Mutating a nanobody against a peptide synthase

The target is a peptide synthase from Pseudomonadota, possibly just one domain of it, and the binder is a nanobody. All structures here are computed, and every verdict on binding comes from a predicted interface rather than a measurement.

Target sequence: MKDKIKKIYSEELNYPALSEQDDFYDVGGHSLIMTKIRKRFISELNLNVPIDSLFRYLTVESLYNHIK

Starting nanobody: QVQLQQSGGGLVQAGGSLRLSCAASGRTFSSYDLGWFRQAPGKEREFVGGIILRDDYTTYADSVRGRFTISRDDAKATVYLQMNSLKPEDTAVYYCATRLPGKTMDTPEGYGIWGQGTQVTVSS

Computed backbone of the complex, before any changes:
């Protein structure tokens, strides 16, 4: 699960070296990218995470710990 | 180095409104994320709401959603907390703070620089 989440983040951010501890905004994130990430969570992972959770938990690690 | 100067606050009757201000001194106002917290006597600081300035995204604790609004004035390097429909339970010292990179928005441990606090008292 966590590896699949990180893959989606790294692809949408166009940042292959993304770590689980990287802050979404520090590596070039913005709201449009977050919307695309959420759509892929739904379509690829069957995860219906509220968009507000993605904005509150701005690292892959913190988001995963919230939803697991 | 950034410093946060808070203003506003005071005594208001239940149902009333107040606007708190959090003015940043420093170069890079728009690169900060700010959170608002409050602390009632004998309680821990609790999250009220936050703003991601780079993306103009706001989020709120459930207890204040629909009553409180966060806004900004970039020319004054200031973030505001508009508090409407105030209740006695909203009585607390309110703090603004800057979020540390990589930290969650809704916990005090995720924040590095804190304003001095502003008392809000809501009488019944």
């Amino acid at each position: 699960m966590k590896d699949k989440i990180k893959k989606i983040y790294s692809e949408e951010l166009n940042y292959p070296a993304l770590s689980e501890q990287d802050d979404f905004y520090d590596v070039g994130g913005h709201s449009l990218i977050m919307t695309k990430i959420r759509k892929r969570f739904i379509s690829e992972l069957n995860l219906n995470v509220p968009i507000d959770s993605l904005f509150r938990y701005l690292t892959v690690e913190s988001l995963y710990n919230h939803i697991k | 180095q950034v410093q946060l100067q808070q203003s506003g606050g005071g005594l208001v009757q239940a149902g009333g409104s107040l606007r708190l201000s959090c003015a940043a001194s420093g170069r890079t106002f728009s690169s900060y994320d700010l959170g608002w917290f409050r602390q009632a006597p004998g309680k821990e600081r609790e999250f009220v709401g936050g703003i991601i300035l780079r993306d103009d995204y706001t989020t709120y604790a459930d207890s204040v959603r629909g009553r409180f609004t966060i806004s900004r004035d970039d020319a004054k390097a200031t973030v505001y907390l508009q508090m409407n429909s105030l209740k006695p339970e909203d009585t607390a010292v309110y703090y603004c703070a800057t979020r540390l990179p990589g930290k969650t928005m809704d916990t005090p441990e995720g924040y590095g620089i804190w304003g001095q606090g502003t008392q809000v008292t809501v009488s019944s």

Residues are numbered sequentially along each chain, not by an antibody scheme. Mutations are always in the binder, and each step is made on the running best and compared with it.

The starting design sits on the target mainly through CDR2 and CDR3. In CDR2, I52 rests against target Y25 and F55, while R54 and D55 engage the stretch from target Y25 to S31. Binder Y57 and T59 both hydrogen-bond to target D52. In CDR3, R99 and G102 meet target D23, and T104 lies against target Y57. Target R56 is surrounded by binder F47, T59, Y60, M105 and D106, with the like-charged binder R65 nearby.

Step 1. The mutation is R54M, in CDR2, where the arginine lies against target Y25 and forms a salt bridge with target D26. R54M is expected to weaken binding greatly. The variant has no reliable placement on the target. Methionine keeps a long, flexible chain but lacks a charged, hydrogen-bonding tip, which probably matters here.

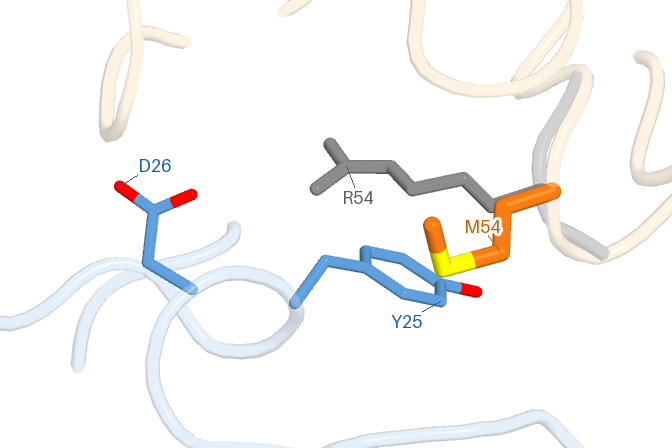
R54M overlaid on the earlier pose near target Y25 and D26, with the old side chain gray, the new one orange and target residues blue. The close-ups each come from a single predicted structure, whose polar contacts are dashed; the text follows the consensus of the predictions, so the two can differ.

Step 2. P101Y replaces a CDR3 proline that only grazes target D23 and D26. Predicted binding for the P101Y variant seems weaker than for the running best. Its position on the target is uncertain. Proline restricts the backbone, so it may contribute more through loop shape than through contact.

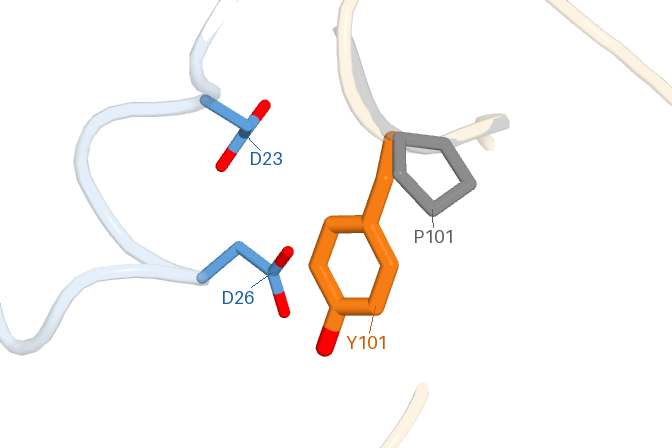
P101Y beside target D23 and D26.

Step 3. D55I and G102N come together. In CDR2, D55 hydrogen-bonds to target Y25 and S31, including the S31 backbone, and nestles against target H30. In CDR3, the backbone of G102 bonds to target D23. The predicted verdict is a severely impaired binder, with no dependable pose. Isoleucine cannot make aspartate's side-chain hydrogen bonds, and asparagine may strain a turn suited to glycine, but either could be responsible.

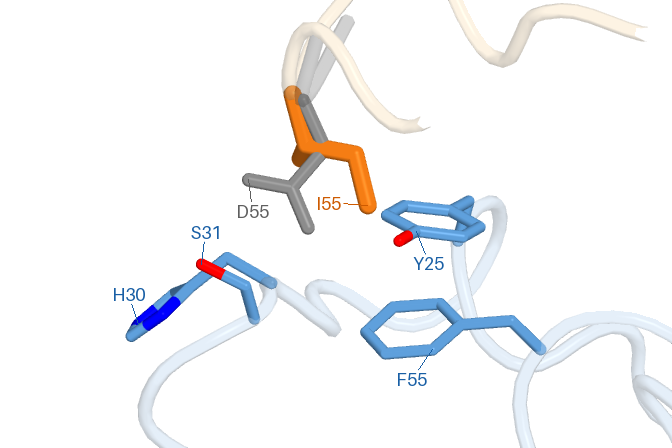
D55I overlaid on the earlier pose, with target Y25, H30, S31 and F55.

Step 4. T59Y changes the CDR2 threonine that hydrogen-bonds to target D52 and R56. With T59Y, the nanobody is predicted to bind more loosely. No clear pose emerges. Tyrosine also has a hydroxyl, but holds it much farther from the backbone, probably too far to serve the same partners.

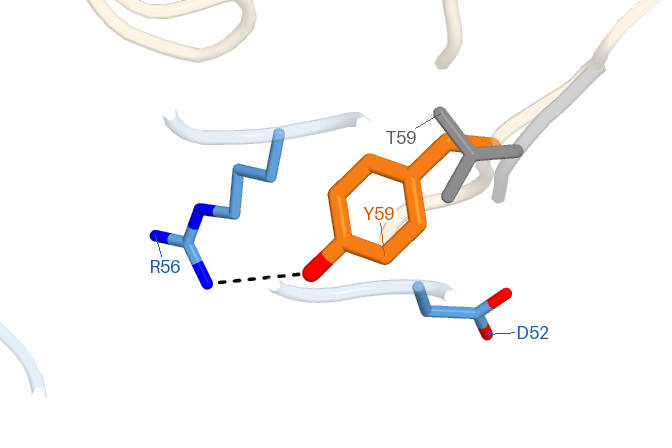
T59Y with target D52 and R56.

Step 5. What is modeled next is T28D, at a CDR1 position with no lasting target contact. It appears to enhance predicted binding and becomes part of the running best. D28 also stays clear of the target, although binder P101 now settles against target D23. The effect may be indirect, as the contacts at position 28 do not explain it.

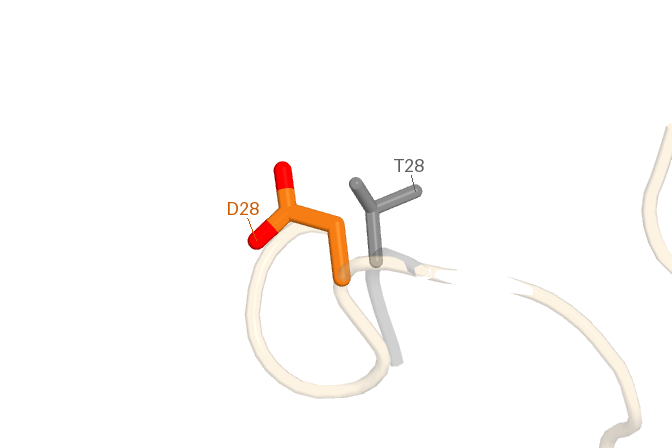
T28D, with no target residue close enough to draw.

Step 6. M105K alters a CDR3 residue that leans on target R56 and shares a backbone-to-backbone hydrogen bond with it. M105K is expected to weaken binding sharply. The variant cannot be placed with confidence. Lysine could in principle keep the backbone bond, so the likelier problem is a positive charge brought close to the target's arginine.

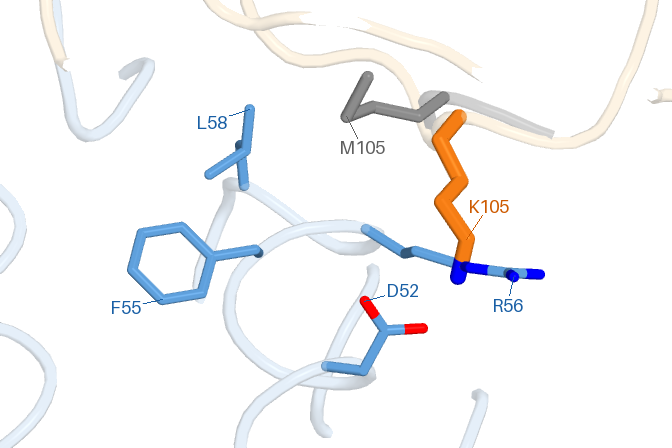
M105K overlaid on the earlier pose, with target D52, F55, R56 and L58.

Step 7. I52L is paired with D55I in CDR2. I52 touches the rings of target Y25 and F55, while D55 bonds to target Y25 and S31. Predicted binding for this variant seems far weaker than for the running best, and the pose is unresolved. D55I is shared with step 3, which casts suspicion on losing the aspartate, though neither step isolates it.

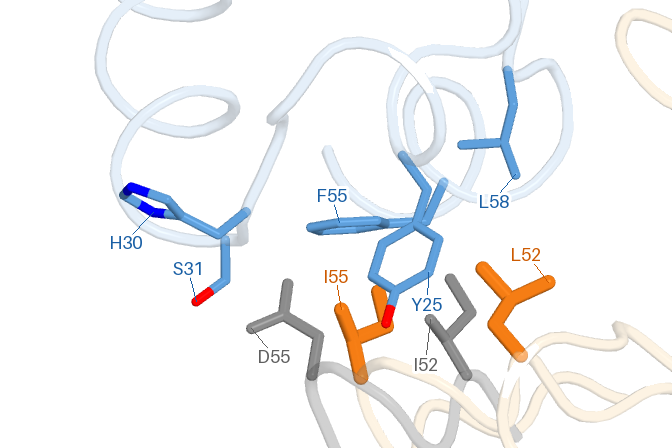
I52L and D55I among target Y25, H30, S31, F55 and L58.

Step 8. D33S shrinks a CDR1 residue that just brushes target L58. The predicted verdict is an improved binder, and D33S is carried forward alongside T28D. S33 makes no persistent contact, but binder R99 now rests on target L58. Removing a charge beside this hydrophobic residue may let the arginine lie closer.

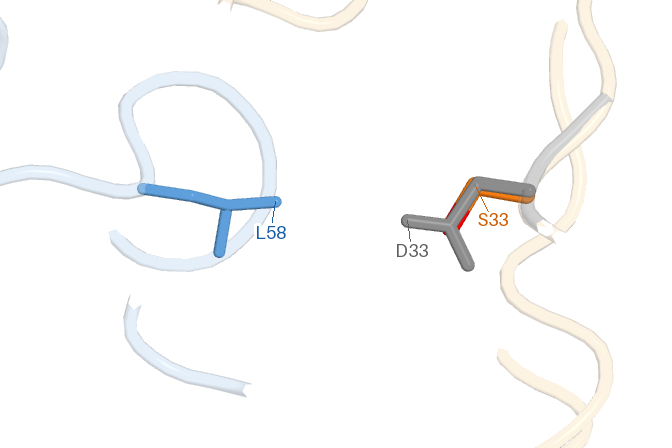
D33S near target L58.

Step 9. R54M returns on the updated running best, in which R54 hydrogen-bonds to the backbone of target Y25. This variant is predicted to hold the target more loosely. M54 lies against target Y25 but makes no hydrogen bond. Read with step 1, this suggests that the position benefits from a polar tip, whether its partner is a carboxylate or the backbone.

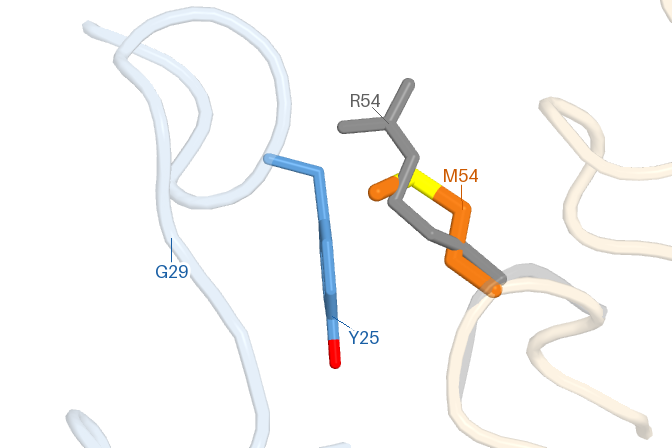
R54M with target Y25 and G29.

Step 10. Modeled here are R54Y and D55A, replacing the arginine that bonds to the target Y25 backbone and the aspartate that bonds to target Y25 and S31. The pair appears to impair predicted binding severely. No trustworthy pose remains. Disturbing these neighbors together probably undoes much of CDR2's polar grip, though their shares cannot be separated.

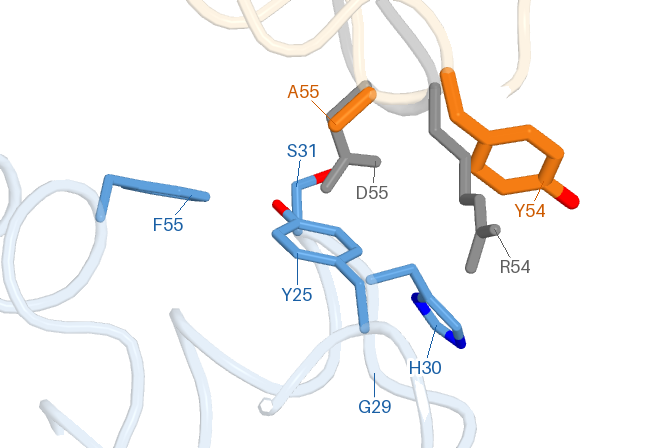
R54Y and D55A overlaid on the earlier pose, with target Y25, G29, H30, S31 and F55.

Step 11. R54M is combined with T104V. R54 bonds to the target Y25 backbone, and T104, in CDR3, sits against target Y57. The pair is expected to weaken binding. M54 touches target Y25 and V104 still touches target Y57, but binder R99 loses contact with target L58. R54M alone gives a similar outcome, so the valine shows no clear benefit or harm.

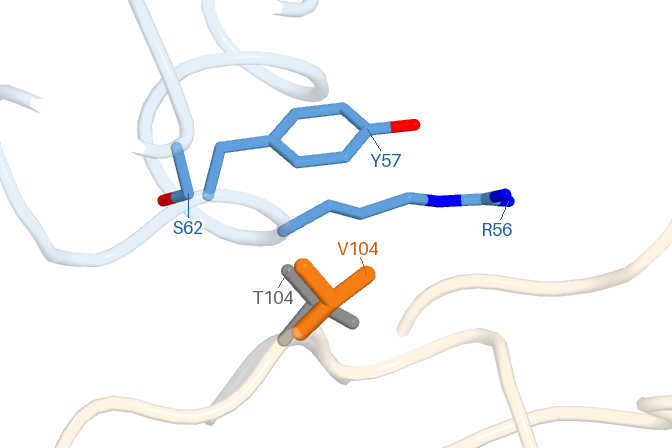
T104V with target R56, Y57 and S62.

Step 12. I52Q and Y57V both change CDR2. I52 contacts target Y25 and F55, while binder Y57 bonds to target D52 and lies on target F55. Predicted binding strength seems lower than for the running best. Q52 keeps only target Y25, and V57 only target F55. Binder R65 gains a salt bridge with target D52, and M105 reaches target L58. However, binder D55 loses a hydrogen bond to target S31, and binder T59 loses its bonds to target D52 and R56. The new contacts apparently do not make up for the disrupted network.

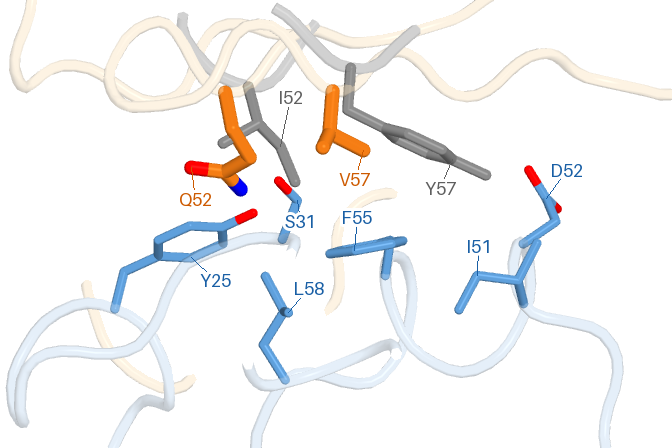
I52Q and Y57V with target Y25, S31, I51, D52, F55 and L58.

Step 13. D106V replaces a CDR3 aspartate that lies against target R56, forms a salt bridge with it and hydrogen-bonds to target Y57. The predicted verdict is a roughly equivalent binder, so the running best stands. V106 nestles against both target residues. Nonpolar contact seems to compensate for the lost polar bonds, a reminder that a salt bridge can be dispensable.

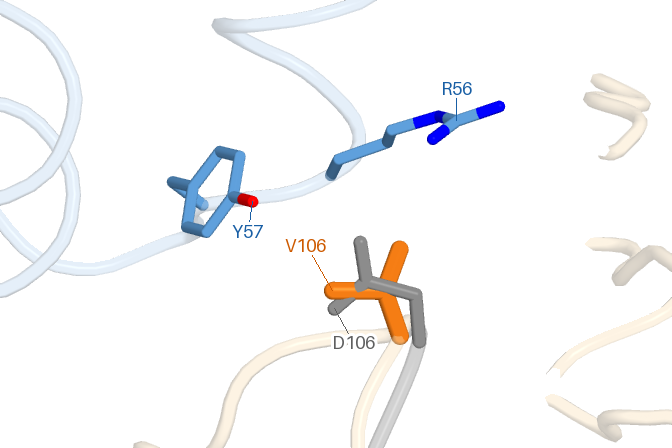
D106V beside target R56 and Y57.

Step 14. K103G is tried together with D106V. K103, in CDR3, has no stable target contact, and D106 engages target R56 and Y57 as before. This variant is predicted to bind much more tightly, and both mutations join the running best. V106 again rests on target R56 and Y57, while G103 makes no lasting contact. Since D106V alone is neutral, the gain points to K103G, by itself or in concert with the valine. Glycine may let the loop bend more comfortably, but the contacts do not show why it helps.

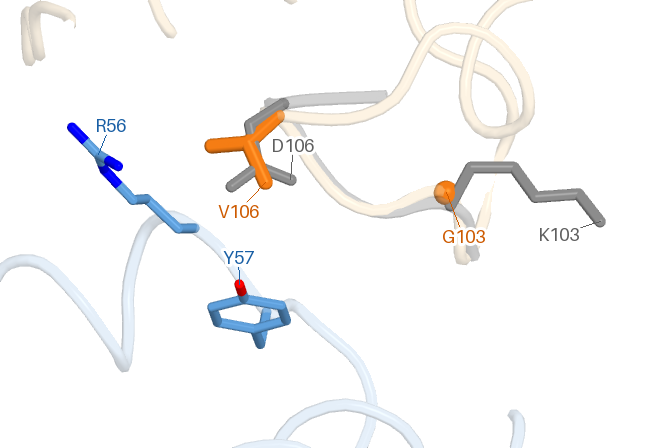
K103G and D106V, with target R56 and Y57.

Step 15. The next model carries P101D and G102R. P101 lightly contacts target D23 and D26, and the G102 backbone bonds to target D23. The pair appears to impair predicted binding greatly, leaving no credible pose. The new aspartate may be repelled by these acidic residues, and replacing proline and glycine together could reshape the turn.

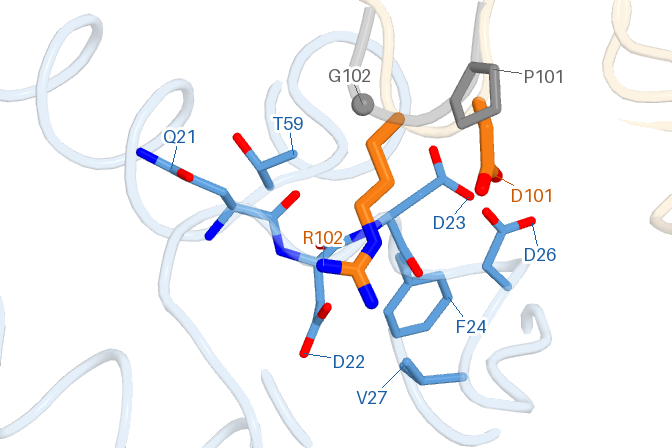
P101D and G102R overlaid on the earlier pose, with target Q21, D22, D23, F24, D26, V27 and T59.

Step 16. R99S and G102N both alter CDR3. R99 forms a salt bridge with target D23 and lies on target L58, while G102 bonds to target D23 through its backbone. The mutations are expected to weaken binding substantially, and the variant's placement is unclear. Serine has neither arginine's charge nor its reach, and asparagine may distort the turn, so the hold on target D23 could suffer from both sides.

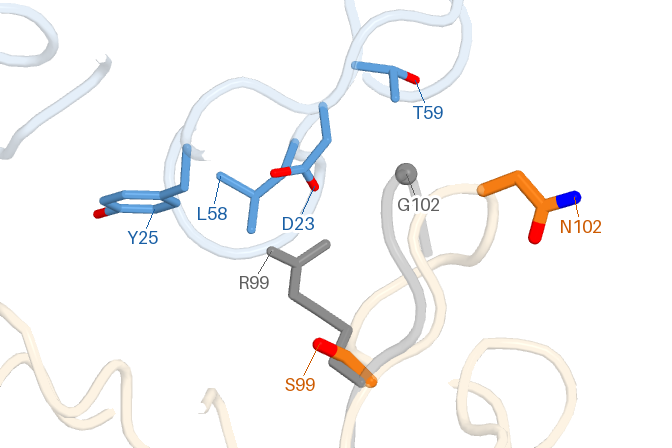
R99S and G102N overlaid on the earlier pose, with target D23, Y25, L58 and T59.

Step 17. Y57F accompanies T104W. Binder Y57 bonds to target D52 and presses against it and target F55, while T104 touches target Y57. Predicted binding seems far weaker than for the running best, with no settled pose. Phenylalanine lacks the bonding hydroxyl, and tryptophan may be too large for threonine's place. Either could account for the result.

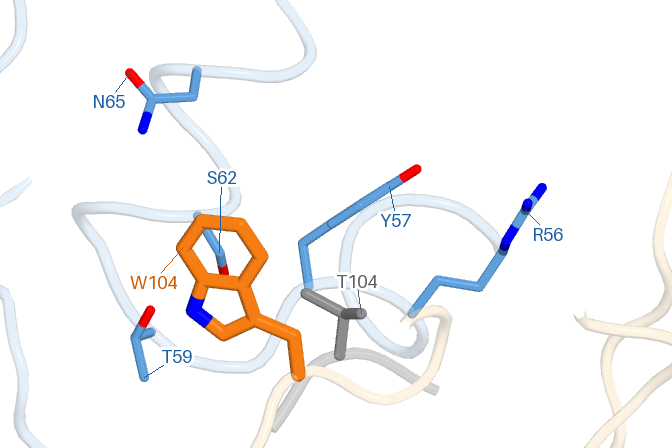
T104W with target R56, Y57, T59, S62 and N65.

Step 18. Y57E changes the same CDR2 tyrosine, the partner of target D52 and F55. The predicted verdict is a strongly impaired binder. E57 touches target S31 and F55 but makes no bond to target D52, and binder D55 loses a hydrogen bond to target S31. Trading an aromatic hydrogen-bond donor for a negative charge beside the target's aspartate is the likely cause.

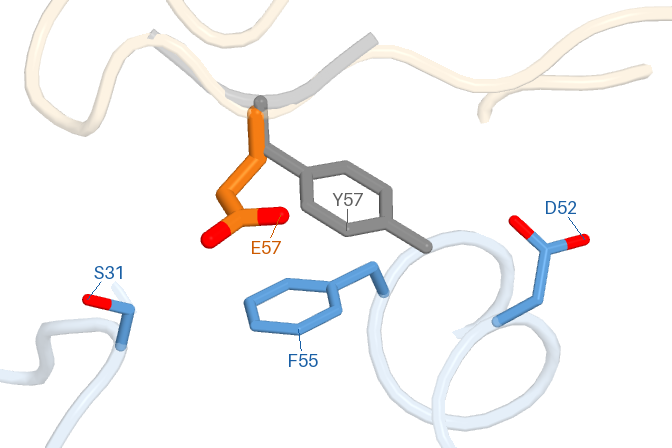
Y57E among target S31, D52 and F55.

Step 19. I52L is tested alone, at the isoleucine touching target Y25 and F55. The nanobody is predicted to bind more loosely. L52 touches the same residues, so the contacts offer no explanation. Leucine branches farther from the backbone and may fit the rings less snugly.

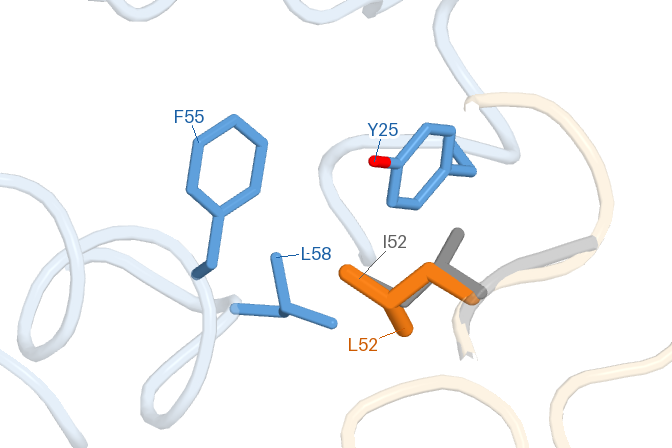
I52L with target Y25, F55 and L58.

The best design overall is the one from step 14. It carries T28D, D33S, K103G and D106V, has a confidently modeled interface, and is predicted to bind far better than the start.

Final nanobody: QVQLQQSGGGLVQAGGSLRLSCAASGRDFSSYSLGWFRQAPGKEREFVGGIILRDDYTTYADSVRGRFTISRDDAKATVYLQMNSLKPEDTAVYYCATRLPGGTMVTPEGYGIWGQGTQVTVSS

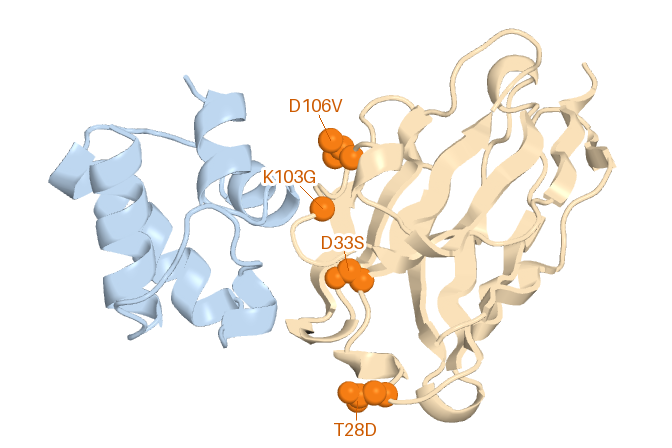
The final complex, with the target pale blue, the binder pale orange and the side chains that differ from the start as orange spheres.

Against this target, the predictions favor keeping CDR2 intact. That means isoleucine at binder position 52 against target Y25 and F55, arginine at 54 for polar contact around target Y25, and tyrosine at 57 and a compact threonine at 59 for target D52 and R56. Aspartate at 55, bonding to target Y25 and S31, also looks important, although it is only ever changed alongside another residue.

In CDR3, they favor R99 and G102 facing target D23, again on evidence from paired mutations, with proline at binder position 101 and an uncharged methionine at 105 beside target R56. Position 104 is best left modest in size, and 106 accepts either aspartate or valine. The predicted gains come at the margins, from aspartate at 28, serine at 33, and glycine at 103 together with valine at 106. The predictions disfavor bulky replacements in the contact loops, a new negative charge near target D52 or D23, a new positive charge near target R56, and the loss of CDR2's hydrogen bonds.